A binder for this site on Avd, a diversity-generating retroelement protein from Bacteria candidate phyla, faced a mixed chemical problem: a largely helical surface where glutamates and lysines lay among leucines, isoleucines and tyrosines. Covering the hydrophobic side chains risked burying charges without partners.

The target: MERAEVPILKKTIELYKTYYNFLELFPKKDKYALGAKCEEYIIAVLELLLETSYLPKEAKRPILLAANNKFETLKIFIRVLRELKILDQKKYLTLQTTIQEIGRMFGGWIKTL

The starting antibody Fv: VH: QVQLQESGGGLVNLGGSMTLSCVASGFTFDNYIMSWVRQTPEKTLELVAAIRSPTGVAYYPDTLKGRVTISRDNAKKTLYLQMSSLNFEDTALYYCARFRSLRPELTYWGQGTTVTVSS VL: DIELTQSPPSLPVSLGDQVSISCRSSQSLLDRFGDNSLHWYLQKPGQSPKLVIYKASNRASGVPDRFSGSGSGTDFTLKISRVAAEDLGLYFCSQILQYPYTFGSGTKLEIK

The two are predicted to dock like this:
């Protein structure tokens, strides 16, 4: 039995693992500033998504909306990393592929609640 | 720098009530699960309560349910613990703690506030 | 609840000794990332707990290399190769894999 949260959770874990590896390569200044902020938001999204697995369907909507709001904030910060050239274009596009999939999953899941 | 400052401890009568506070700074408070952990005079560490953000979903151990309430005010970056029907086993040093399970090295503990239950 | 059984409860030592502290979990502490959610703290007198080892084997920032952690799944060990005066105090293992978060009963490292 596969719940609606399983695909988005798997993709968000993939995002975290990919980002974690890129973060290791950031200049020290950026790693502990905007780099760490992005990691903090990915973890916050993961924690909210994990919480949905303990709740009945009717109670999932507020948590999912909260996770989506944090995810939208994360997308802005990731774009800033590209604009500041902390992420090169190749690394940015790698993250964007996963980010776009997660965004579609949020949109689809929120509509069913 | 991350800081957690507890307050509100002191002497309290058996059966009494009290509220502990923890003021947080130096991090995005609403991105973290916040917890109260107590250390008994025998030095045993016990989770008292935890609260998620932004949902406000709380966890309590079965032995404390109905007697404690954890809450948070994200605008004030403050964590609260309300305790009632206090007994001698509630005498402990109460820590405010920030746990992050995926990055446990980012865990921080306050200095604690002492609660002493007397007759 | 995940029960952590820690031994020994007390370790009287001479400075320079090598010591080991054991922590056994009632169930596996491997998380979804393949990391062990078993962490070691040192609490010095009058202080709050400070992280020494996280995810079974990683030294926290500022922790000297005489500290090492090992183990996986349910059985974990903290080793101190040459005990220094600053290493004395109360050691706890801890898991934050699932609620309730739980702690070992502690091991007091003290001078003979």
């Amino acid at each position: 039995m596969e719940r609606a949260e399983v695909p988005i959770l798997k993709k968000t874990i993939e995002l975290y693992k990919t980002y974690y590896n890129f973060l290791e390569l950031f200049p020290k200044k950026d790693k502990y500033a905007l780099g760490a902020k992005c990691e903090e938001y990915i973890i916050a999204v993961l924690e909210l998504l994990l919480e949905t697995s303990y709740l009945p369907k009717e109670a999932k909507r507020p948590i999912l909306l909260a996770a989506n709001n944090k995810f939208e904030t994360l997308k802005i910060f990731i774009r800033v990393l590209r604009e500041l050239k902390i992420l090169d274009q190749k690394k940015y596009l790698t993250l964007q592929t996963t980010i776009q999939e997660i965004g579609r999953m949020f949109g689809g899941w929120i509509k069913t609640l | 720098q991350v800081q957690l400052q507890e307050s509100g401890g002191g002497l309290v009568n058996l059966g009494g009530s009290m509220t502990l506070s923890c003021v947080a700074s130096g991090f995005t408070f609403d991105n973290y699960i916040m917890s109260w952990v107590r250390q008994t005079p025998e030095k045993t560490l016990e989770l008292v309560a935890a609260i998620r953000s932004p949902t406000g979903v709380a966890y309590y151990p079965d032995t404390l349910k109905g007697r404690v309430t954890i809450s948070r005010d994200n605008a004030k970056k403050t964590l609260y613990l309300q305790m009632s029907s206090l007994n001698f086993e509630d005498t402990a040093l109460y820590y405010c703690a920030r746990f992050r399970s995926l990055r446990p090295e980012l865990t921080y503990w306050g200095q604690g506030t002492t609660v002493t239950v007397s007759s | 609840d995940i029960e952590l059984t820690q031994s020994p409860p007390s370790l009287p030592v001479s400075l320079g000794d090598q010591v080991s502290i054991s922590c056994r979990s009632s169930q596996s502490l491997l998380d979804r990332f393949g990391d062990n959610s078993l962490h070691w703290y040192l609490q010095k007198p009058g202080q709050s707990p400070k992280l020494v080892i996280y995810k079974a084997s990683n030294r926290a920032s500022g922790v000297p290399d005489r500290f090492s952690g090992s183990g996986s799944g349910t059985d974990f060990t903290l080793k101190i190769s040459r005990v220094a005066a600053e290493d004395l105090g109360l050691y706890f293992c801890s898991q934050i894999l699932q609620y309730p978060y739980t702690f070992g009963s502690g091991t007091k490292l003290e001078i003979k």

Numbering runs sequentially along each chain. All structures and binding outcomes here were computational estimates, and none was measured. A script chose the edits, and each design was compared with the baseline, the best design up to that point.

The first design changed heavy-chain threonine 28 to serine and serine 53 to asparagine. Thr28 had hydrogen-bonded to target Lys37, while Ser53 only grazed target Leu48. By the model, this design was far less likely to bind. No reliable binding arrangement emerged, so the contacts could not explain why such conservative edits cost so much.

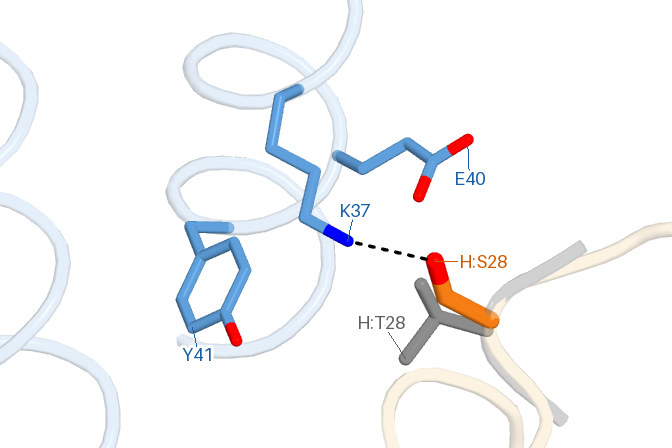
Heavy-chain threonine 28 to serine near target Lys37, Glu40 and Tyr41, with the old side chain gray, the new one orange and target residues blue. Each close-up shows one of several predicted models, with close polar atoms joined by dashes; the text follows the consensus of the predictions, so the two can differ.

The next design changed heavy-chain proline 54 to glutamate, heavy-chain leucine 106 to glutamine and light-chain arginine 32 to tyrosine. Pro54 had rested against target Leu48 and Ala66, Leu106 had no lasting target contact, and Arg32 skimmed target Leu9, Ile13 and Leu50. These edits were predicted to stabilize the complex and entered the baseline.

Glu54 formed a salt bridge with target Lys70, Tyr32 settled against the hydrophobic patch that arginine had skimmed, and Gln106 made no steady contact. The binder also shifted: heavy-chain Arg100 gained a salt bridge to target Glu40, while heavy-chain Thr28 lost its hydrogen bond. Matching charge at one spot and hydrophobicity at another probably helped, though the credit could not be divided.

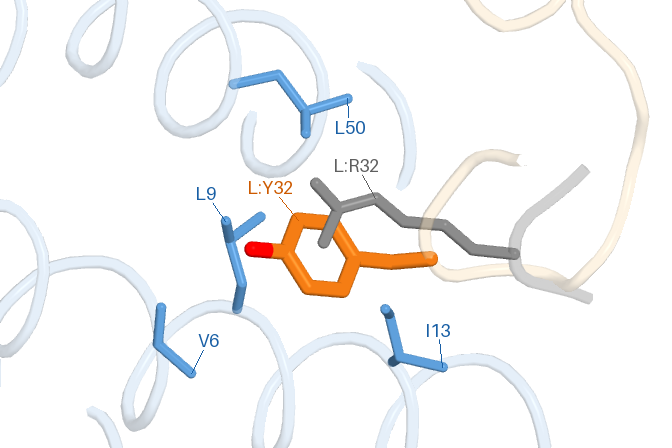
Light-chain arginine 32 to tyrosine, beside target Val6, Leu9, Ile13 and Leu50.

Those new contacts came into play with heavy-chain glutamate 54 to lysine and light-chain tyrosine 32 to methionine. The model made binding much less likely. Lys54 put a positive charge near target Lys70, and Met32 kept target Leu9 and Ile13 but lost Leu50. Trading attraction for repulsion seemed the likelier culprit.

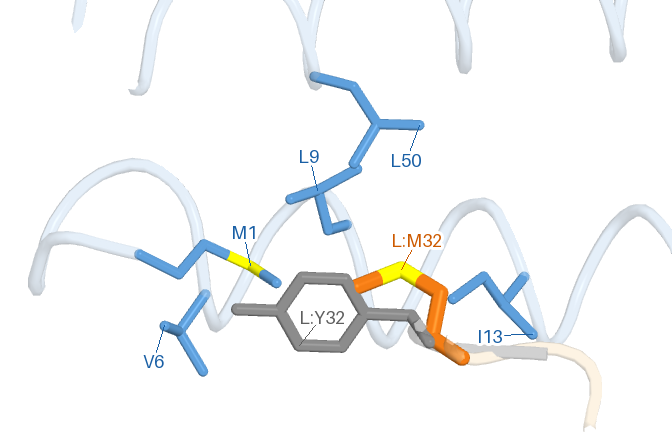
Light-chain tyrosine 32 to methionine, with target Leu9, Ile13 and Leu50 among its neighbours.

Another design changed heavy-chain arginine 52 to asparagine, arginine 100 to lysine and leucine 102 to isoleucine. On the target, Arg52 had touched Leu48 and paired with Glu51, and Arg100 had bridged Glu40 and Glu47. Leu102 had lain against target Leu46, Glu47 and Leu50, its backbone hydrogen-bonding to Glu47. The combination was predicted to destabilize the complex.

Asn52 offered Glu51 a neutral hydrogen bond, Lys100 paired only with Glu47, and Ile102 kept the packing without the backbone bond. Heavy-chain Arg103 also lost its salt bridges. Arginine's long reach and broad guanidinium group plausibly served this acidic surface better.

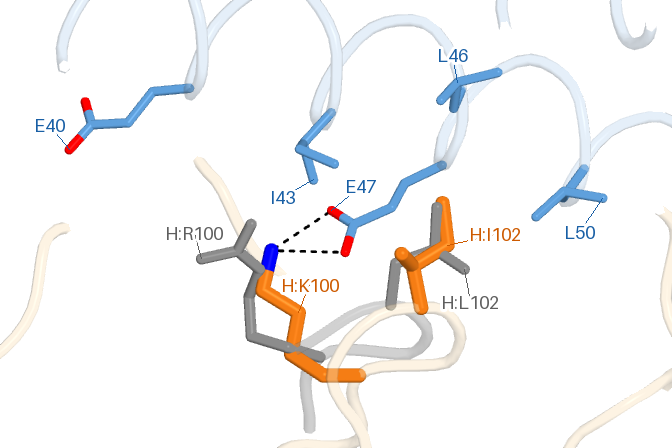
Heavy-chain leucine 102 to isoleucine and arginine 100 to lysine, facing target Glu40, Ile43, Leu46, Glu47 and Leu50.

Heavy-chain arginine 103 to phenylalanine came with light-chain tyrosine 32 to glycine and leucine 97 to tyrosine. Arg103 had paired with target Glu39 and Glu40 while lying against Ile43, Tyr32 covered the hydrophobic patch, and Leu97 brushed target Tyr54. Binding became far less likely, by the model, and the complex could not be placed with confidence. Removing both a charge partner and hydrophobic cover may have been responsible.

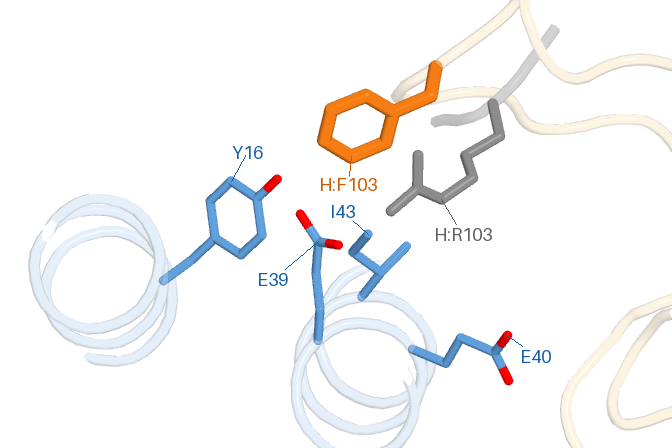
Heavy-chain arginine 103 to phenylalanine, near target Tyr16, Glu39, Glu40 and Ile43.

Next came heavy-chain arginine 100 to leucine and light-chain leucine 97 to isoleucine, replacing the partner of target Glu40 and Glu47 and a marginal neighbour of Tyr54. This design was less likely to bind, by the model. Leu100 packed against target Ile43 and Glu47, Ile97 remained marginal, and heavy-chain Arg103 lost its bridge to Glu40. Hydrophobic contact and regained hydrogen bonds from heavy-chain Thr28 and Asn31 apparently could not replace the charge pairing.

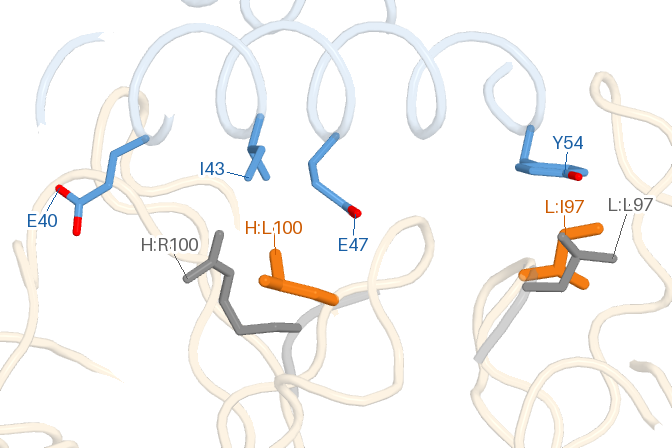
Heavy-chain arginine 100 to leucine and light-chain leucine 97 to isoleucine, with target Glu40, Ile43, Glu47 and Tyr54.

Heavy-chain valine 57 to phenylalanine and arginine 103 to histidine altered residues that had contacted target Ile63 and the Glu39–Glu40 pair, respectively. Strong destabilization was predicted, with no trustworthy structure. Histidine, shorter and mostly neutral, probably suited the glutamates poorly, although crowding by Phe57 was also possible.

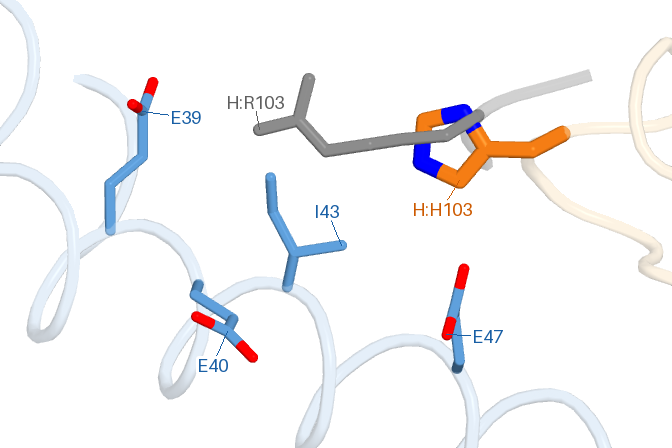
Heavy-chain arginine 103 to histidine, beside target Glu39, Glu40, Ile43 and Glu47.

The following design combined heavy-chain tyrosine 59 to asparagine, heavy-chain arginine 103 to glycine and light-chain tyrosine 99 to glycine. Tyr59 had hydrogen-bonded to target Glu51 and touched Leu55, Arg103 engaged its glutamates, and Tyr99 just reached target Tyr54. The model judged it far less likely to bind and settled on no convincing arrangement. Shrinking all these side chains presumably removed too much of the binding surface.

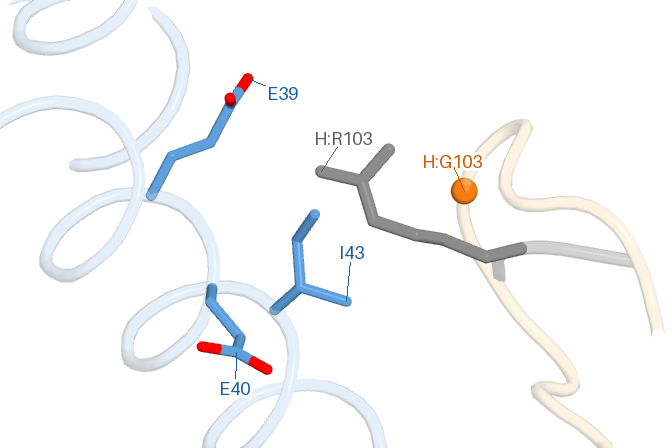
Heavy-chain arginine 103 to glycine, opposite target Glu39, Glu40 and Ile43.

Heavy-chain methionine 34 to isoleucine and phenylalanine 99 to leucine involved residues with no steady hold on the target. The pair was predicted to stabilize the complex greatly, and this design became the baseline.

Neither new side chain made a lasting target contact. Elsewhere, heavy-chain Asn31 gained a hydrogen bond to target Lys70, while heavy-chain Ile33 and Val57 picked up target Glu51 and Leu55, respectively. Light-chain Tyr32 lost target Leu50, and light-chain Gln98 lost Tyr54. Repacking within the antibody may have positioned its loops better, but the contacts did not fully explain the gain.

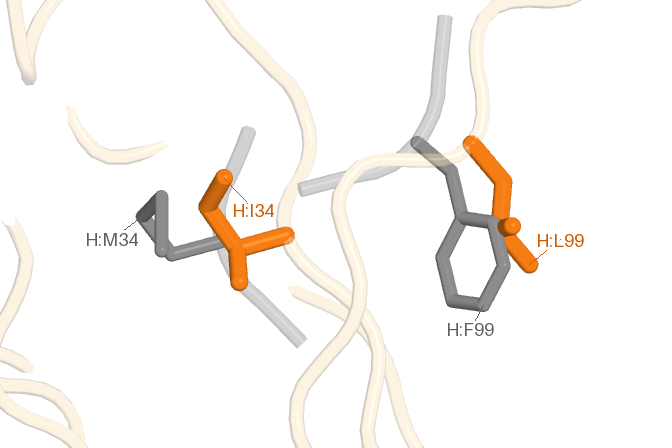
Heavy-chain methionine 34 to isoleucine and phenylalanine 99 to leucine, with no target residue near enough to show.

On that baseline, heavy-chain arginine 52 to histidine and leucine 102 to phenylalanine joined light-chain tyrosine 32 to isoleucine. The old residues had engaged, in order, target Leu48 and Glu51, the Leu46–Glu47–Leu50 surface, and Leu9 and Ile13. Modelled binding became much less likely, and the binder's position was uncertain. Lost charge at heavy-chain 52 or altered hydrophobic fit could have contributed.

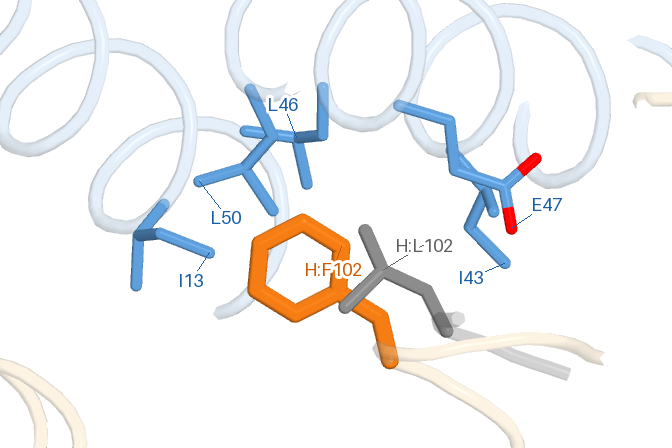
Heavy-chain leucine 102 to phenylalanine, among target Ile13, Ile43, Leu46, Glu47 and Leu50.

A further design changed heavy-chain glutamate 54 to isoleucine, heavy-chain arginine 100 to serine and light-chain tyrosine 99 to aspartate. Their target partners had been Lys70, the Glu40–Glu47 pair and Tyr54, respectively. The prediction was a large destabilization. Ile54 packed against target Ala66 and Lys70, Ser100 hydrogen-bonded to Glu47, and Asp99 lost steady contact. New hydrogen bonds from heavy-chain Thr28 and Asn31 seemingly fell short of replacing the salt bridges and packing given up.

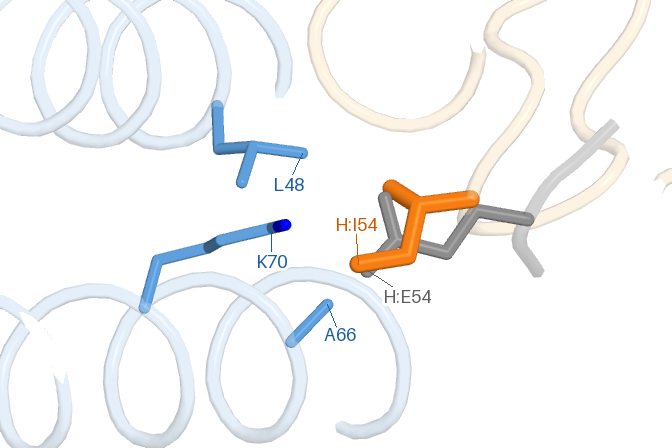
Heavy-chain glutamate 54 to isoleucine, near target Leu48, Ala66 and Lys70.

Heavy-chain arginine 52 to glycine, tyrosine 59 to tryptophan and arginine 103 to glycine then came together. Arg52 and Tyr59 had shared target Glu51, with Tyr59 also touching Tyr54 and Leu55, while Arg103 held Glu39 and Glu40. By the model, binding was far less likely, and no dependable complex appeared. Stripping partners from glutamates at both ends of the acidic stretch was a plausible cause.

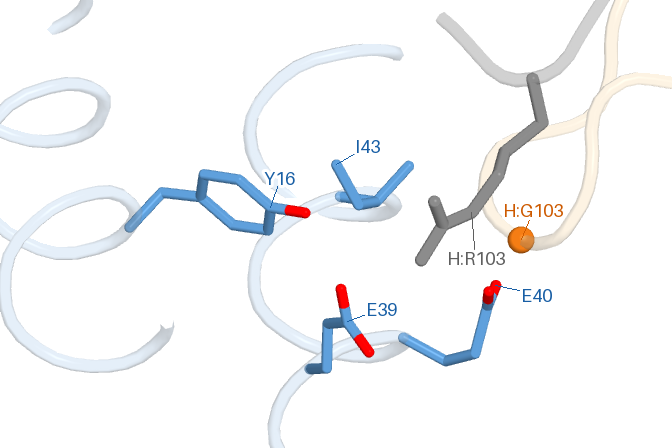
Heavy-chain arginine 103 to glycine, overlaid on the baseline's pose beside target Tyr16, Glu39, Glu40 and Ile43.

Heavy-chain arginine 52 to glutamine was paired with light-chain tyrosine 101 to arginine. Arg52 had contacted target Leu48 and Glu51, and Tyr101 lay at the fringe of target Tyr54. These edits were predicted to destabilize the complex. Gln52 touched target Leu48 and Ile63 but left Glu51, and Arg101 found no steady partner. Heavy-chain Tyr59 also lost Glu51, Tyr54 and Leu55, suggesting that Arg52 helped organize its neighbourhood.

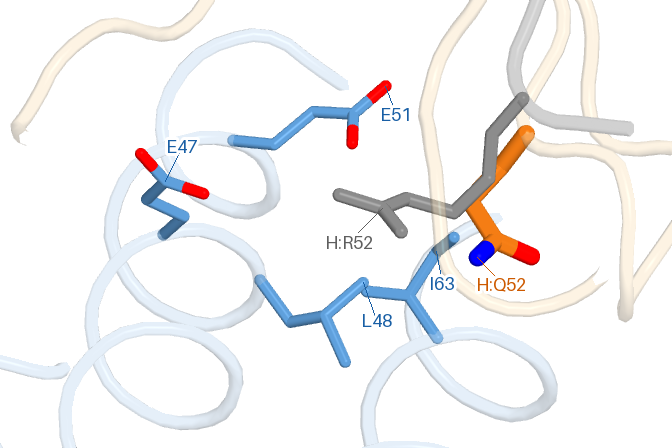
Heavy-chain arginine 52 to glutamine, with target Glu47, Leu48, Glu51 and Ile63.

Heavy-chain arginine 52 to serine and arginine 103 to lysine replaced the partners of target Glu51 and of Glu39 and Glu40. The model found this design much less likely to bind. Ser52 hydrogen-bonded to Glu51, but heavy-chain Tyr59 lost its own bond there. Lys103 kept target Glu39 and Ile43 while dropping Glu40, so positive charge alone apparently did not reproduce arginine's contacts.

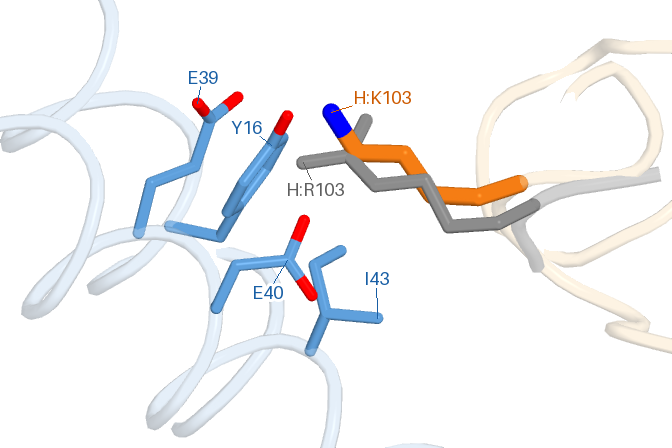
Heavy-chain arginine 103 to lysine, near target Tyr16, Glu39, Glu40 and Ile43.

Heavy-chain isoleucine 34 to methionine restored the original residue at a position without steady target contact, while heavy-chain glutamate 54 to leucine replaced the salt-bridge partner of target Lys70. Severe destabilization was predicted, and the structure was unresolved. Losing the charge pair, disturbing internal packing, or both could have accounted for it.

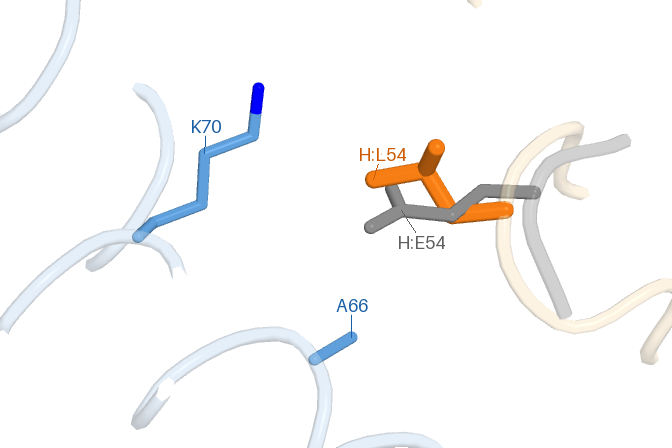
Heavy-chain glutamate 54 to leucine, beside target Ala66 and Lys70.

The best design overall carried heavy-chain Ile34, Glu54, Leu99 and Gln106 with light-chain Tyr32. By the model, it was far more likely to bind than the start, and its interface was confidently predicted.

Its sequence: VH: QVQLQESGGGLVNLGGSMTLSCVASGFTFDNYIISWVRQTPEKTLELVAAIRSETGVAYYPDTLKGRVTISRDNAKKTLYLQMSSLNFEDTALYYCARLRSLRPEQTYWGQGTTVTVSS VL: DIELTQSPPSLPVSLGDQVSISCRSSQSLLDYFGDNSLHWYLQKPGQSPKLVIYKASNRASGVPDRFSGSGSGTDFTLKISRVAAEDLGLYFCSQILQYPYTFGSGTKLEIK

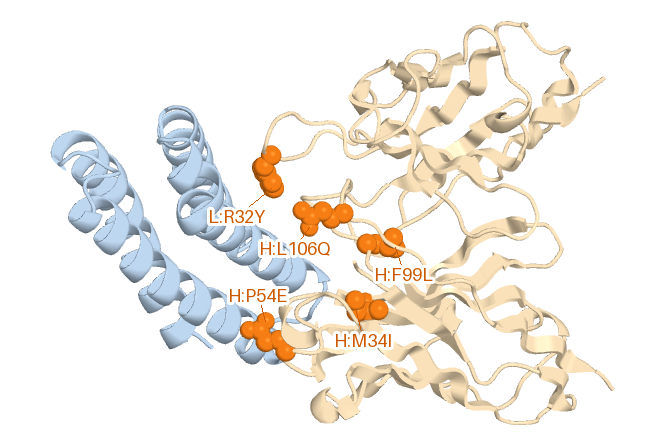
The whole final complex, with the target pale blue, the binder pale orange and side chains differing from the start as orange spheres.

The predictions favored charge matching framed by hydrophobic contact. Heavy-chain Arg52, Arg100 and Arg103 served target Glu51, Glu40–Glu47 and Glu39–Glu40, respectively, while heavy-chain Glu54 and Asn31 met target Lys70. Around them, heavy-chain Leu102 covered target Leu46 and Leu50, and heavy-chain Val57 and Tyr59 covered target Leu55, with Tyr59's hydroxyl reaching Glu51. The light-chain aromatics Tyr32 and Phe33 lay over the patch around target Ile13. Behind the interface, the aliphatic heavy-chain pair Ile34 and Leu99 was preferred.

Because edits always came in groups, each position's role remained an inference. Still, the predictions argued against replacing those arginines, even with lysine, against putting a positive or hydrophobic residue in place of the glutamate facing target Lys70, and against shrinking the aromatic side chains at the interface.